Designing a nanobody against glutathione-specific gamma-glutamylcyclotransferase

The target is glutathione-specific gamma-glutamylcyclotransferase from Alphaproteobacteria: MASHTRRDDLWVFGYGSLMWRPDFPHLERQFGVVHGFHRAFCVYSHVHRGTRARPGLVLGLDIGGSCKGVAYRVRAADAENVVEYLIQREMVTRVYTPRWVTVRLGDRTVRAHTYTAAHNHVQYAGKLTPEQAADCIRNNNGRSGNNSEYLRNTVTHFEELGIDTAPLLHLERLVAGGNRDL

The starting nanobody, numbered sequentially along its chain: QVQLVESGGGSVQAGGSLRLSCAASGSTSSLMQMGWFRQAPGKEREGVAALITQIEFSYYADSVKGRFTVSLDNAKNTVYLQMNSLKPEDTALYYCAASDNLVSTKLRPENFEYWGQGTQVTVSA

A model of the two together, with the target as the first chain:
Amino acid sequence: MASHTRRDDLWVFGYGSLMWRPDFPHLERQFGVVHGFHRAFCVYSHVHRGTRARPGLVLGLDIGGSCKGVAYRVRAADAENVVEYLIQREMVTRVYTPRWVTVRLGDRTVRAHTYTAAHNHVQYAGKLTPEQAADCIRNNNGRSGNNSEYLRNTVTHFEELGIDTAPLLHLERLVAGGNRDL
Amino acid sequence: QVQLVESGGGSVQAGGSLRLSCAASGSTSSLMQMGWFRQAPGKEREGVAALITQIEFSYYADSVKGRFTVSLDNAKNTVYLQMNSLKPEDTALYYCAASDNLVSTKLRPENFEYWGQGTQVTVSA
């Protein structure tokens, strides 16, 4: 099979904090594009960025569109430990599900391990308008801090990575309570 | 909900091979892990091999790594254990196990909700 070597090594796709804080050993790091999934604030946070009574929002990877992120190649000998680490990091509430996605790496394509939002889970927020997302994020706090700080940190890292920030900057304006008609 | 039925056990001489099968039926689309445990007389049940069903990522106990291979046929909802280079220490009752949850790739019995009745593997010196 043409991808035998690729099956031995593991590719991992990061669309959120894994892009700047992978915390696992890897042989390669390269920007890539997933087609068929997009990054969105589509996952409720009941503990870290909100509460069960007033959930916050964090990033997920959802069906449709495309997503620019980072692909990491993990040595085959490290793959089990990295997958265990990612499960401990990503599967706490089971709102994410493991998936292979096809990632375009310039002129080549790889199959990468990632975590997508599970549509049948109570923490899946669905497709929110920017105004609805801002309502969840505004003045919301959890164990890891304010949901608005999560959004600000995400924007900062996207700027450092060269990923388009315009949608997130718009969301920040809404969270700040910028009433455009007052 | 999920029923698991093992087959393929039997007797073999050391150095031989066996292939175990486990057919799953019921609400199998929710399964996130499937795999194999074993229990020898007088010992605790121990993990052998398993996989994450959505991505077919396999993981193994150190004692069988390189000799055993776990695989999945999604079309048949069947997980296999190919056992090569068998040793007398591999003699045990082999259980198929499955879970709706993915909390760890550590092969611990408490991580699995569904269990088969077991199939005996006996390896003669």

All structures and binding outcomes here are computed predictions, not laboratory measurements.

1. What is the expected effect of Y59D on binding? Prediction: it weakens binding. In the starting design, Tyr59 of the binder's CDR2 loop rests against the target's Glu80. Aspartate replaces that aromatic contact with a negative charge beside another negative charge, so repulsion is a likely cause.

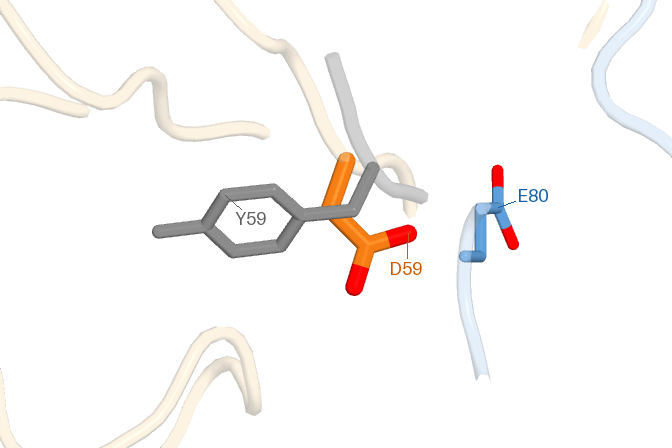
Y59D beside target Glu80, with the old side chain gray, the new one orange and target residues blue. Each close-up shows one of several predicted models, with close polar atoms joined by dashes; only those that persist from model to model count as bonds in the text.

2. Which way do Q54G and F57Y together shift affinity? Prediction: sharply downward. In CDR2, Gln54 lies against the target's Pro98, and Phe57 against its helix at Ala79, Glu80 and Val83. The variant cannot be placed reliably on the target, so there are no new contacts to interpret, and neither change can be singled out.

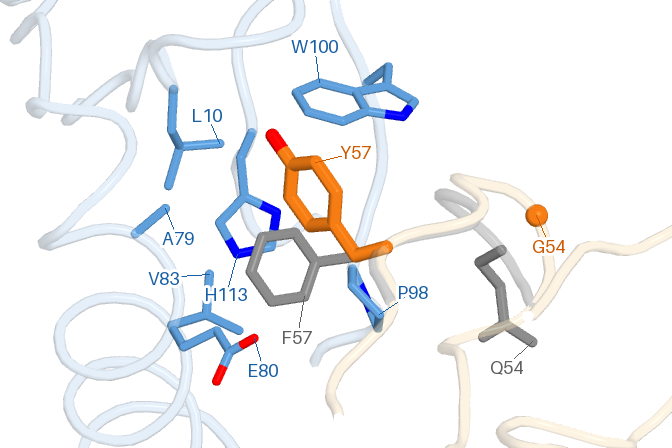
Q54G and F57Y laid onto the earlier design's pose, near target Ala79, Glu80, Val83 and Pro98.

3. How is binding affected by N101P with S104K? Prediction: very negatively. These CDR3 changes remove hydrogen bonds from Asn101 to the target's Arg94 and from Ser104 to its Glu84. Lys104 touches Glu84 without forming a salt bridge, and the binder's Thr105 also loses its hydrogen bonds there. A new salt bridge from binder Asp100 to Arg94 apparently cannot compensate.

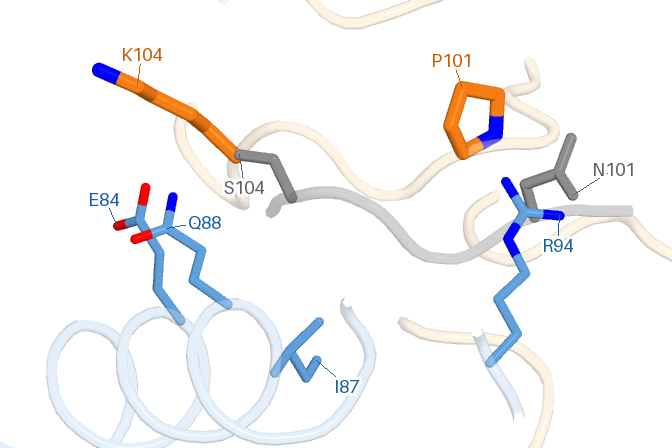
N101P and S104K with target Glu84, Ile87, Gln88 and Arg94.

4. What should we expect from N101R plus K106R? Prediction: stronger binding, making this variant the current lead. Arg101 stays against the target's Arg94 but lacks the asparagine's hydrogen bond, while CDR3 position 106 only grazes the target's Glu84 before and after. The contacts don't explain the gain, and neither change can take the credit alone.

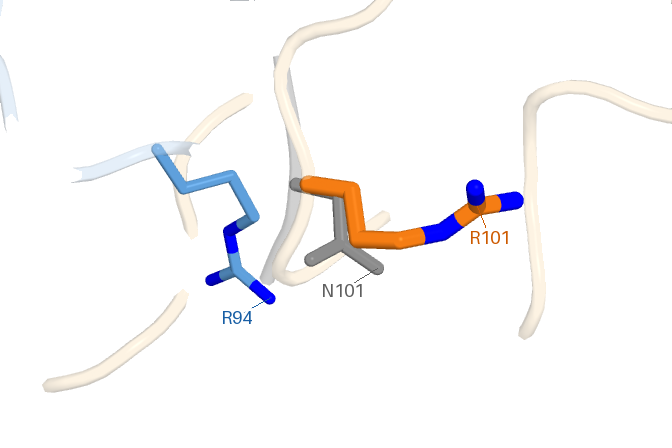
N101R beside target Arg94.

5. In which direction do M32Q and R106K move affinity? Prediction: neither, so the current lead stays. In CDR1, Met32 touches the target's Pro98, whereas glutamine merely brushes its Met91. Lys106 sits closer against the target's Glu84 than arginine does. Either both changes matter little or their effects cancel.

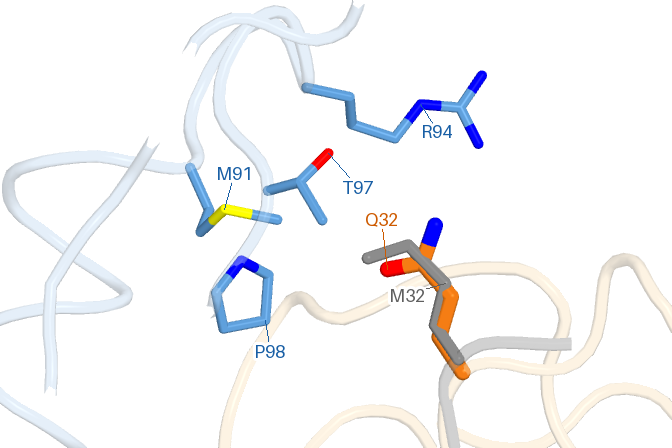
M32Q with target Met91, Arg94, Thr97 and Pro98.

6. How does binding respond to L102M? Prediction: it suffers badly. Leu102 in CDR3 nestles among the target's Ile87, Met91 and Pro98, and methionine keeps only the Ile87 contact. Both side chains are hydrophobic, which suggests that this patch depends on leucine's branched shape.

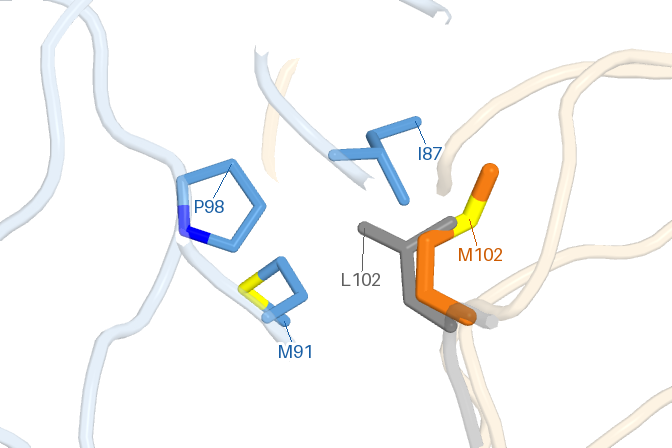
L102M among target Ile87, Met91 and Pro98.

7. What is F57Y alone expected to do? Prediction: diminish binding. Of the phenylalanine's contacts with target Ala79, Glu80 and Val83, tyrosine retains only Val83, and the binder's Tyr59 loses Glu80 too. The added hydroxyl probably fits poorly against the helix and displaces the ring.

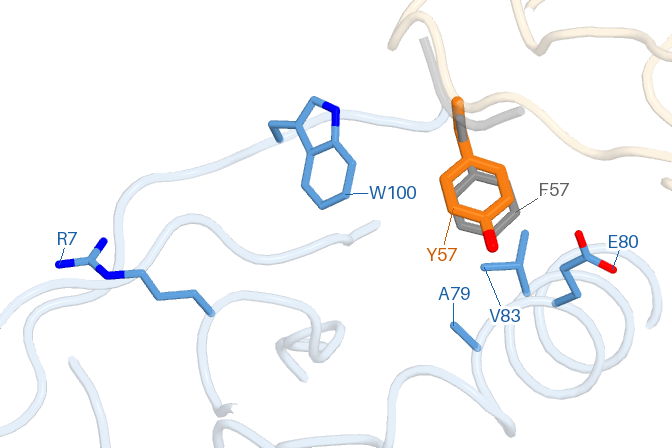
F57Y with target Ala79, Glu80 and Val83.

8. Where does affinity go with Q54G and R106K? Prediction: steeply down. Gln54 only skims the target's Thr97 and Pro98, glycine skims Pro98, and position 106 stays at the fringe of target Glu84. The contacts explain little. Since R106K is tolerated in variant 5, glycine loosening CDR2 is a plausible cause, though that change is never tested alone.

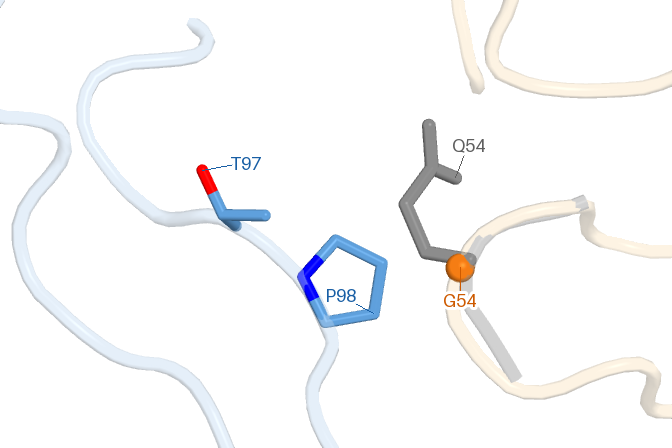
Q54G beside target Thr97 and Pro98.

9. How is binding affected by S58W? Prediction: hardly at all, and the change is not kept. Tryptophan preserves this CDR2 position's backbone hydrogen bond to the target's Arg7 and adds contacts with its Thr5, Arg6 and Arg7. That stretch near the N-terminus may be too mobile to reward extra contact.

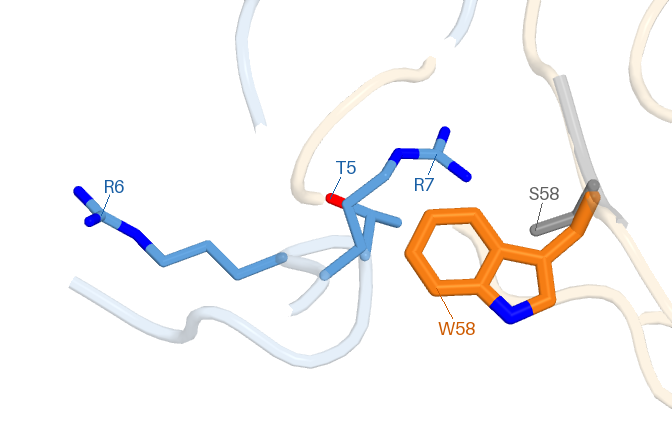
S58W against target Thr5, Arg6 and Arg7.

10. What effect should F57D have on binding? Prediction: a large loss. The ring that covers the target's Ala79, Glu80 and Val83 gives way to a small acid, and the model no longer settles on a trustworthy complex. Losing hydrophobic contact while bringing negative charge toward Glu80 is probably doubly costly.

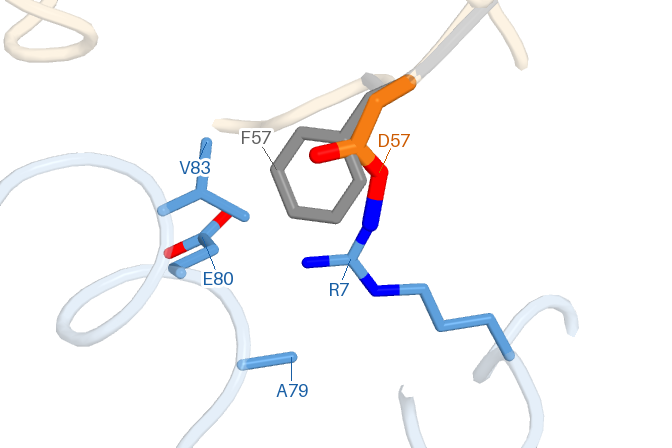
F57D with target Ala79, Glu80 and Val83.

11. Which way does I52N push affinity? Prediction: far downward. Ile52 in CDR2 makes only light contact with the target's Val83, Ile87 and Pro98, yet with asparagine the binding arrangement becomes uncertain. Isoleucine may support the loop's shape, or this nonpolar neighborhood may be a poor home for an amide.

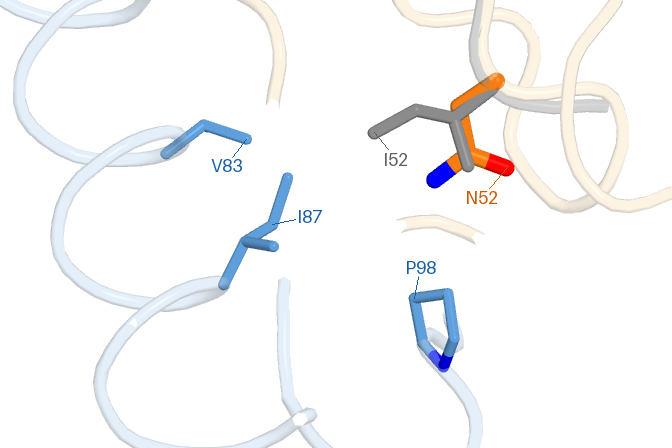
I52N near target Val83, Ile87 and Pro98.

12. How does binding fare with S104N? Prediction: much worse. Serine's hydrogen bond to the target's Glu84 disappears, leaving asparagine in glancing contact with Glu84, Ile87 and Gln88. The binder's Val103 also loses its backbone hydrogen bond to Gln88. A larger side chain seems to keep CDR3 from seating closely against the helix.

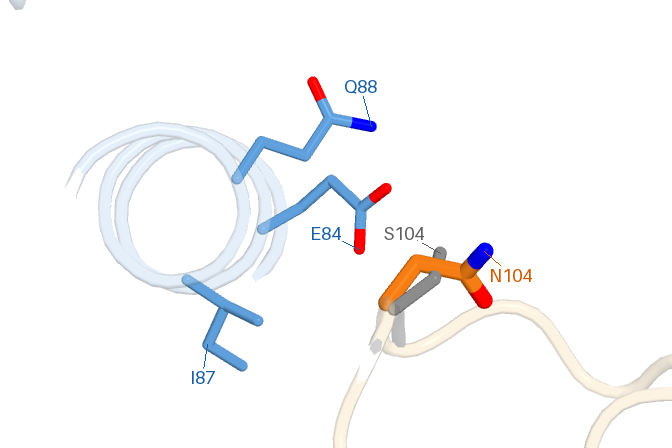
S104N with target Glu84, Ile87 and Gln88.

13. What is the expected effect of T105I? Prediction: enhanced binding, and this variant becomes the current lead. Isoleucine gives up threonine's side-chain hydrogen bond to the target's Glu84 but keeps the backbone one, and now lies against Glu80, Val83 and Glu84. Binder Met32 and Gln54 also gain contact with target Met91 and Pro98, respectively. Covering Val83 and the glutamates' carbon stems appears to be worth more than the lost bond.

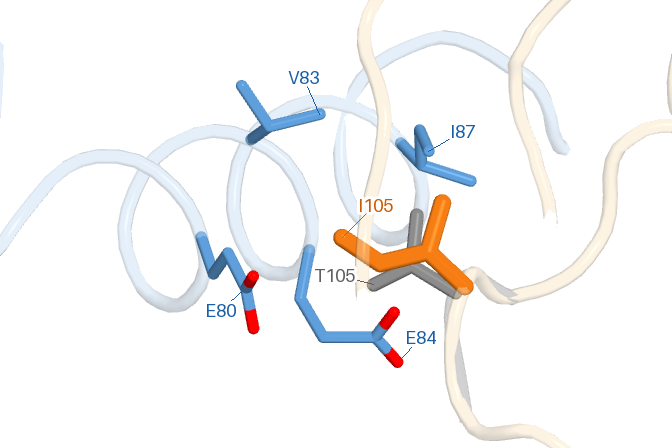
T105I against target Glu80, Val83, Glu84 and Ile87.

14. In which direction does D100A shift affinity? Prediction: neither, so Asp100 stays. This CDR3 position hydrogen-bonds to the target's Arg94 through its backbone, which alanine does too, likely explaining the tolerance. Binder Gln54 slips off target Pro98 without evident cost.

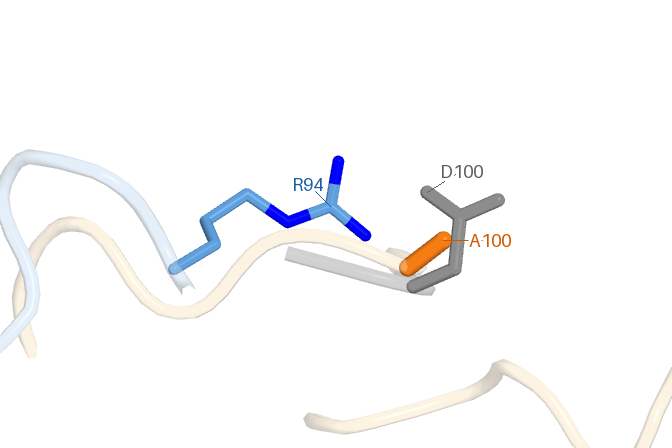
D100A beside target Arg94.

15. How is binding affected by I55S with F57L? Prediction: it weakens severely. Ile55 in CDR2 covers the target's strand residues Pro98, Arg99, Trp100 and His113, with a backbone hydrogen bond to Trp100. Serine loses the bond and most of the contact, while Leu57 leaves the helix for Trp100 and His113. The loop seems to lose its register, though the blame cannot be divided.

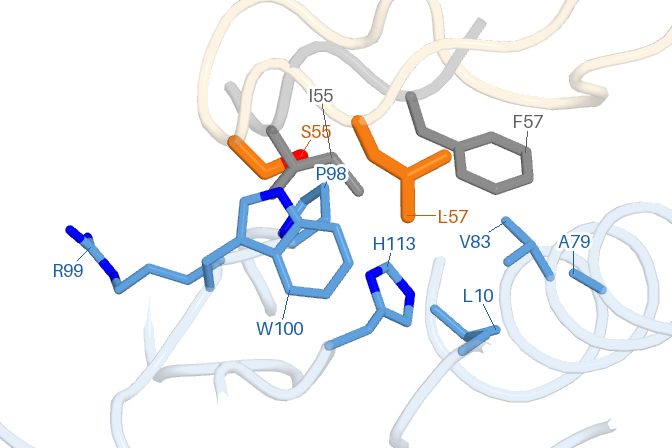
I55S and F57L with target Ala79, Val83, Pro98, Arg99, Trp100 and His113.

16. What should F57H plus R106Y do to binding? Prediction: reduce it greatly. Histidine keeps only Val83 of the phenylalanine's target partners Arg7, Ala79, Glu80 and Val83, and binder Tyr59 loses Glu80. Tyr106 maintains contact with the target's Glu84 and adds a hydrogen bond to its Asn81. The losses echo F57Y, making histidine the likelier, but unproven, cause.

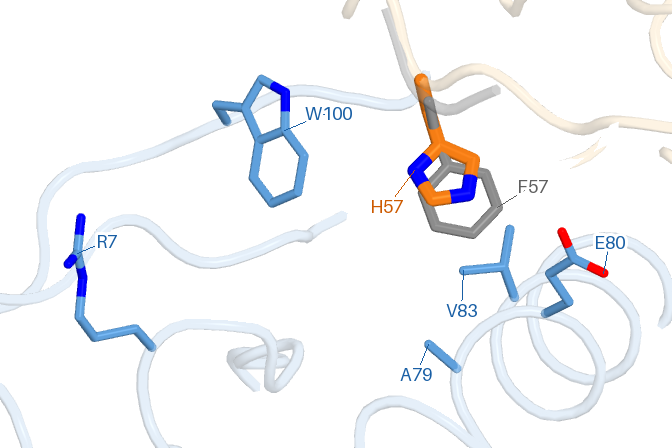
F57H with target Arg7, Ala79, Glu80 and Val83.

17. Which way does M32E move affinity? Prediction: upward, and this variant is now the current lead. Glutamate trades methionine's contacts with target Met91 and Pro98 for a salt bridge to Arg94, and binder Leu102 gains a backbone hydrogen bond to that same arginine. Neutral glutamine brings no gain in variant 5, albeit alongside another change, so the charge probably matters.

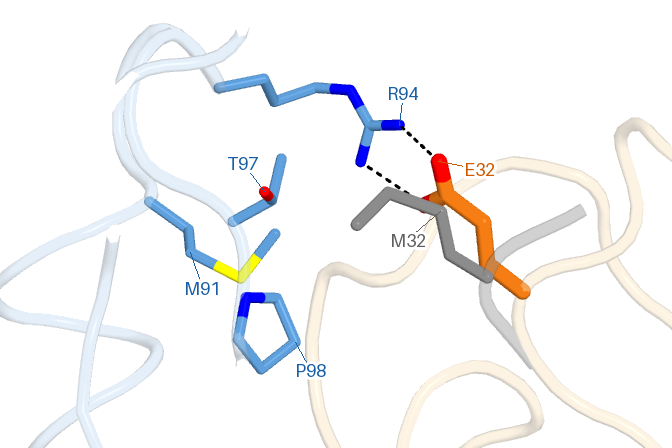
M32E with target Met91, Arg94, Thr97 and Pro98.

18. How does binding respond to I52R with S58G? Prediction: very poorly. Arg52 reaches further than isoleucine, pressing against the target's Ile87 and Pro98 and hydrogen-bonding to its Tyr115, while position 58 remains peripheral. However, binder Leu102 loses both its contact with target Met91 and its bond to Arg94. Arginine may crowd CDR3, although glycine could also unsettle CDR2.

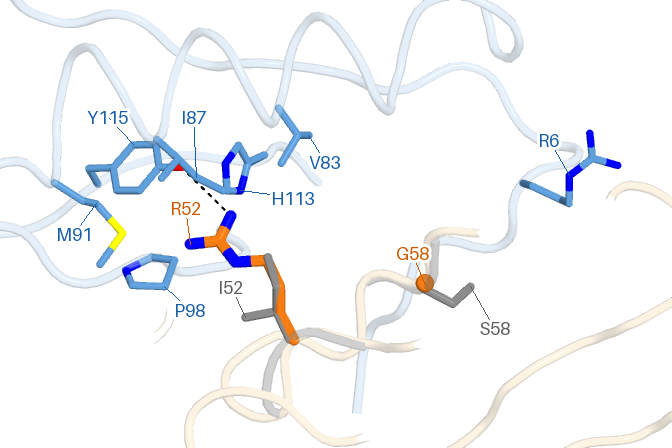
I52R and S58G with target Val83, Ile87, Met91, Pro98 and Tyr115.

The best design overall is variant 17, carrying M32E, N101R, T105I and K106R. It has a confidently modelled interface and is predicted to bind far better than the start.

Its sequence: QVQLVESGGGSVQAGGSLRLSCAASGSTSSLEQMGWFRQAPGKEREGVAALITQIEFSYYADSVKGRFTVSLDNAKNTVYLQMNSLKPEDTALYYCAASDRLVSIRLRPENFEYWGQGTQVTVSA

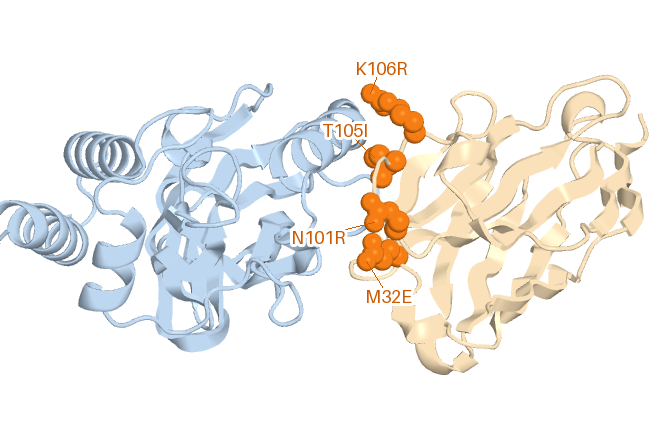
The final complex, with the target pale blue, the binder pale orange and side chains that differ from the start as orange spheres.

So what does this target want? The predictions favor well-fitted hydrophobic side chains on the binder: Phe57 and Ile105 against the target's helix around Val83, Leu102 against Ile87 and Met91, and Ile55 along the strand from Pro98 to Trp100. Ile52 and Gln54 look worth keeping despite their sparse contacts.

Around that core, they favor a small hydrogen-bond donor at binder position 104 for the target's Glu84, an acid at 32 for its Arg94, and Tyr59 beside its Glu80, which also forms a salt bridge with framework Lys65. Arg101 and Arg106 help as a pair for unclear reasons, despite Arg101 sitting near a like charge.

The predictions argue against acids near the target's Glu80, larger residues at binder position 104, polar replacements for Ile52, and even conservative swaps at Phe57 or Leu102. Extra contact with the target's N-terminal stretch brings no predicted benefit.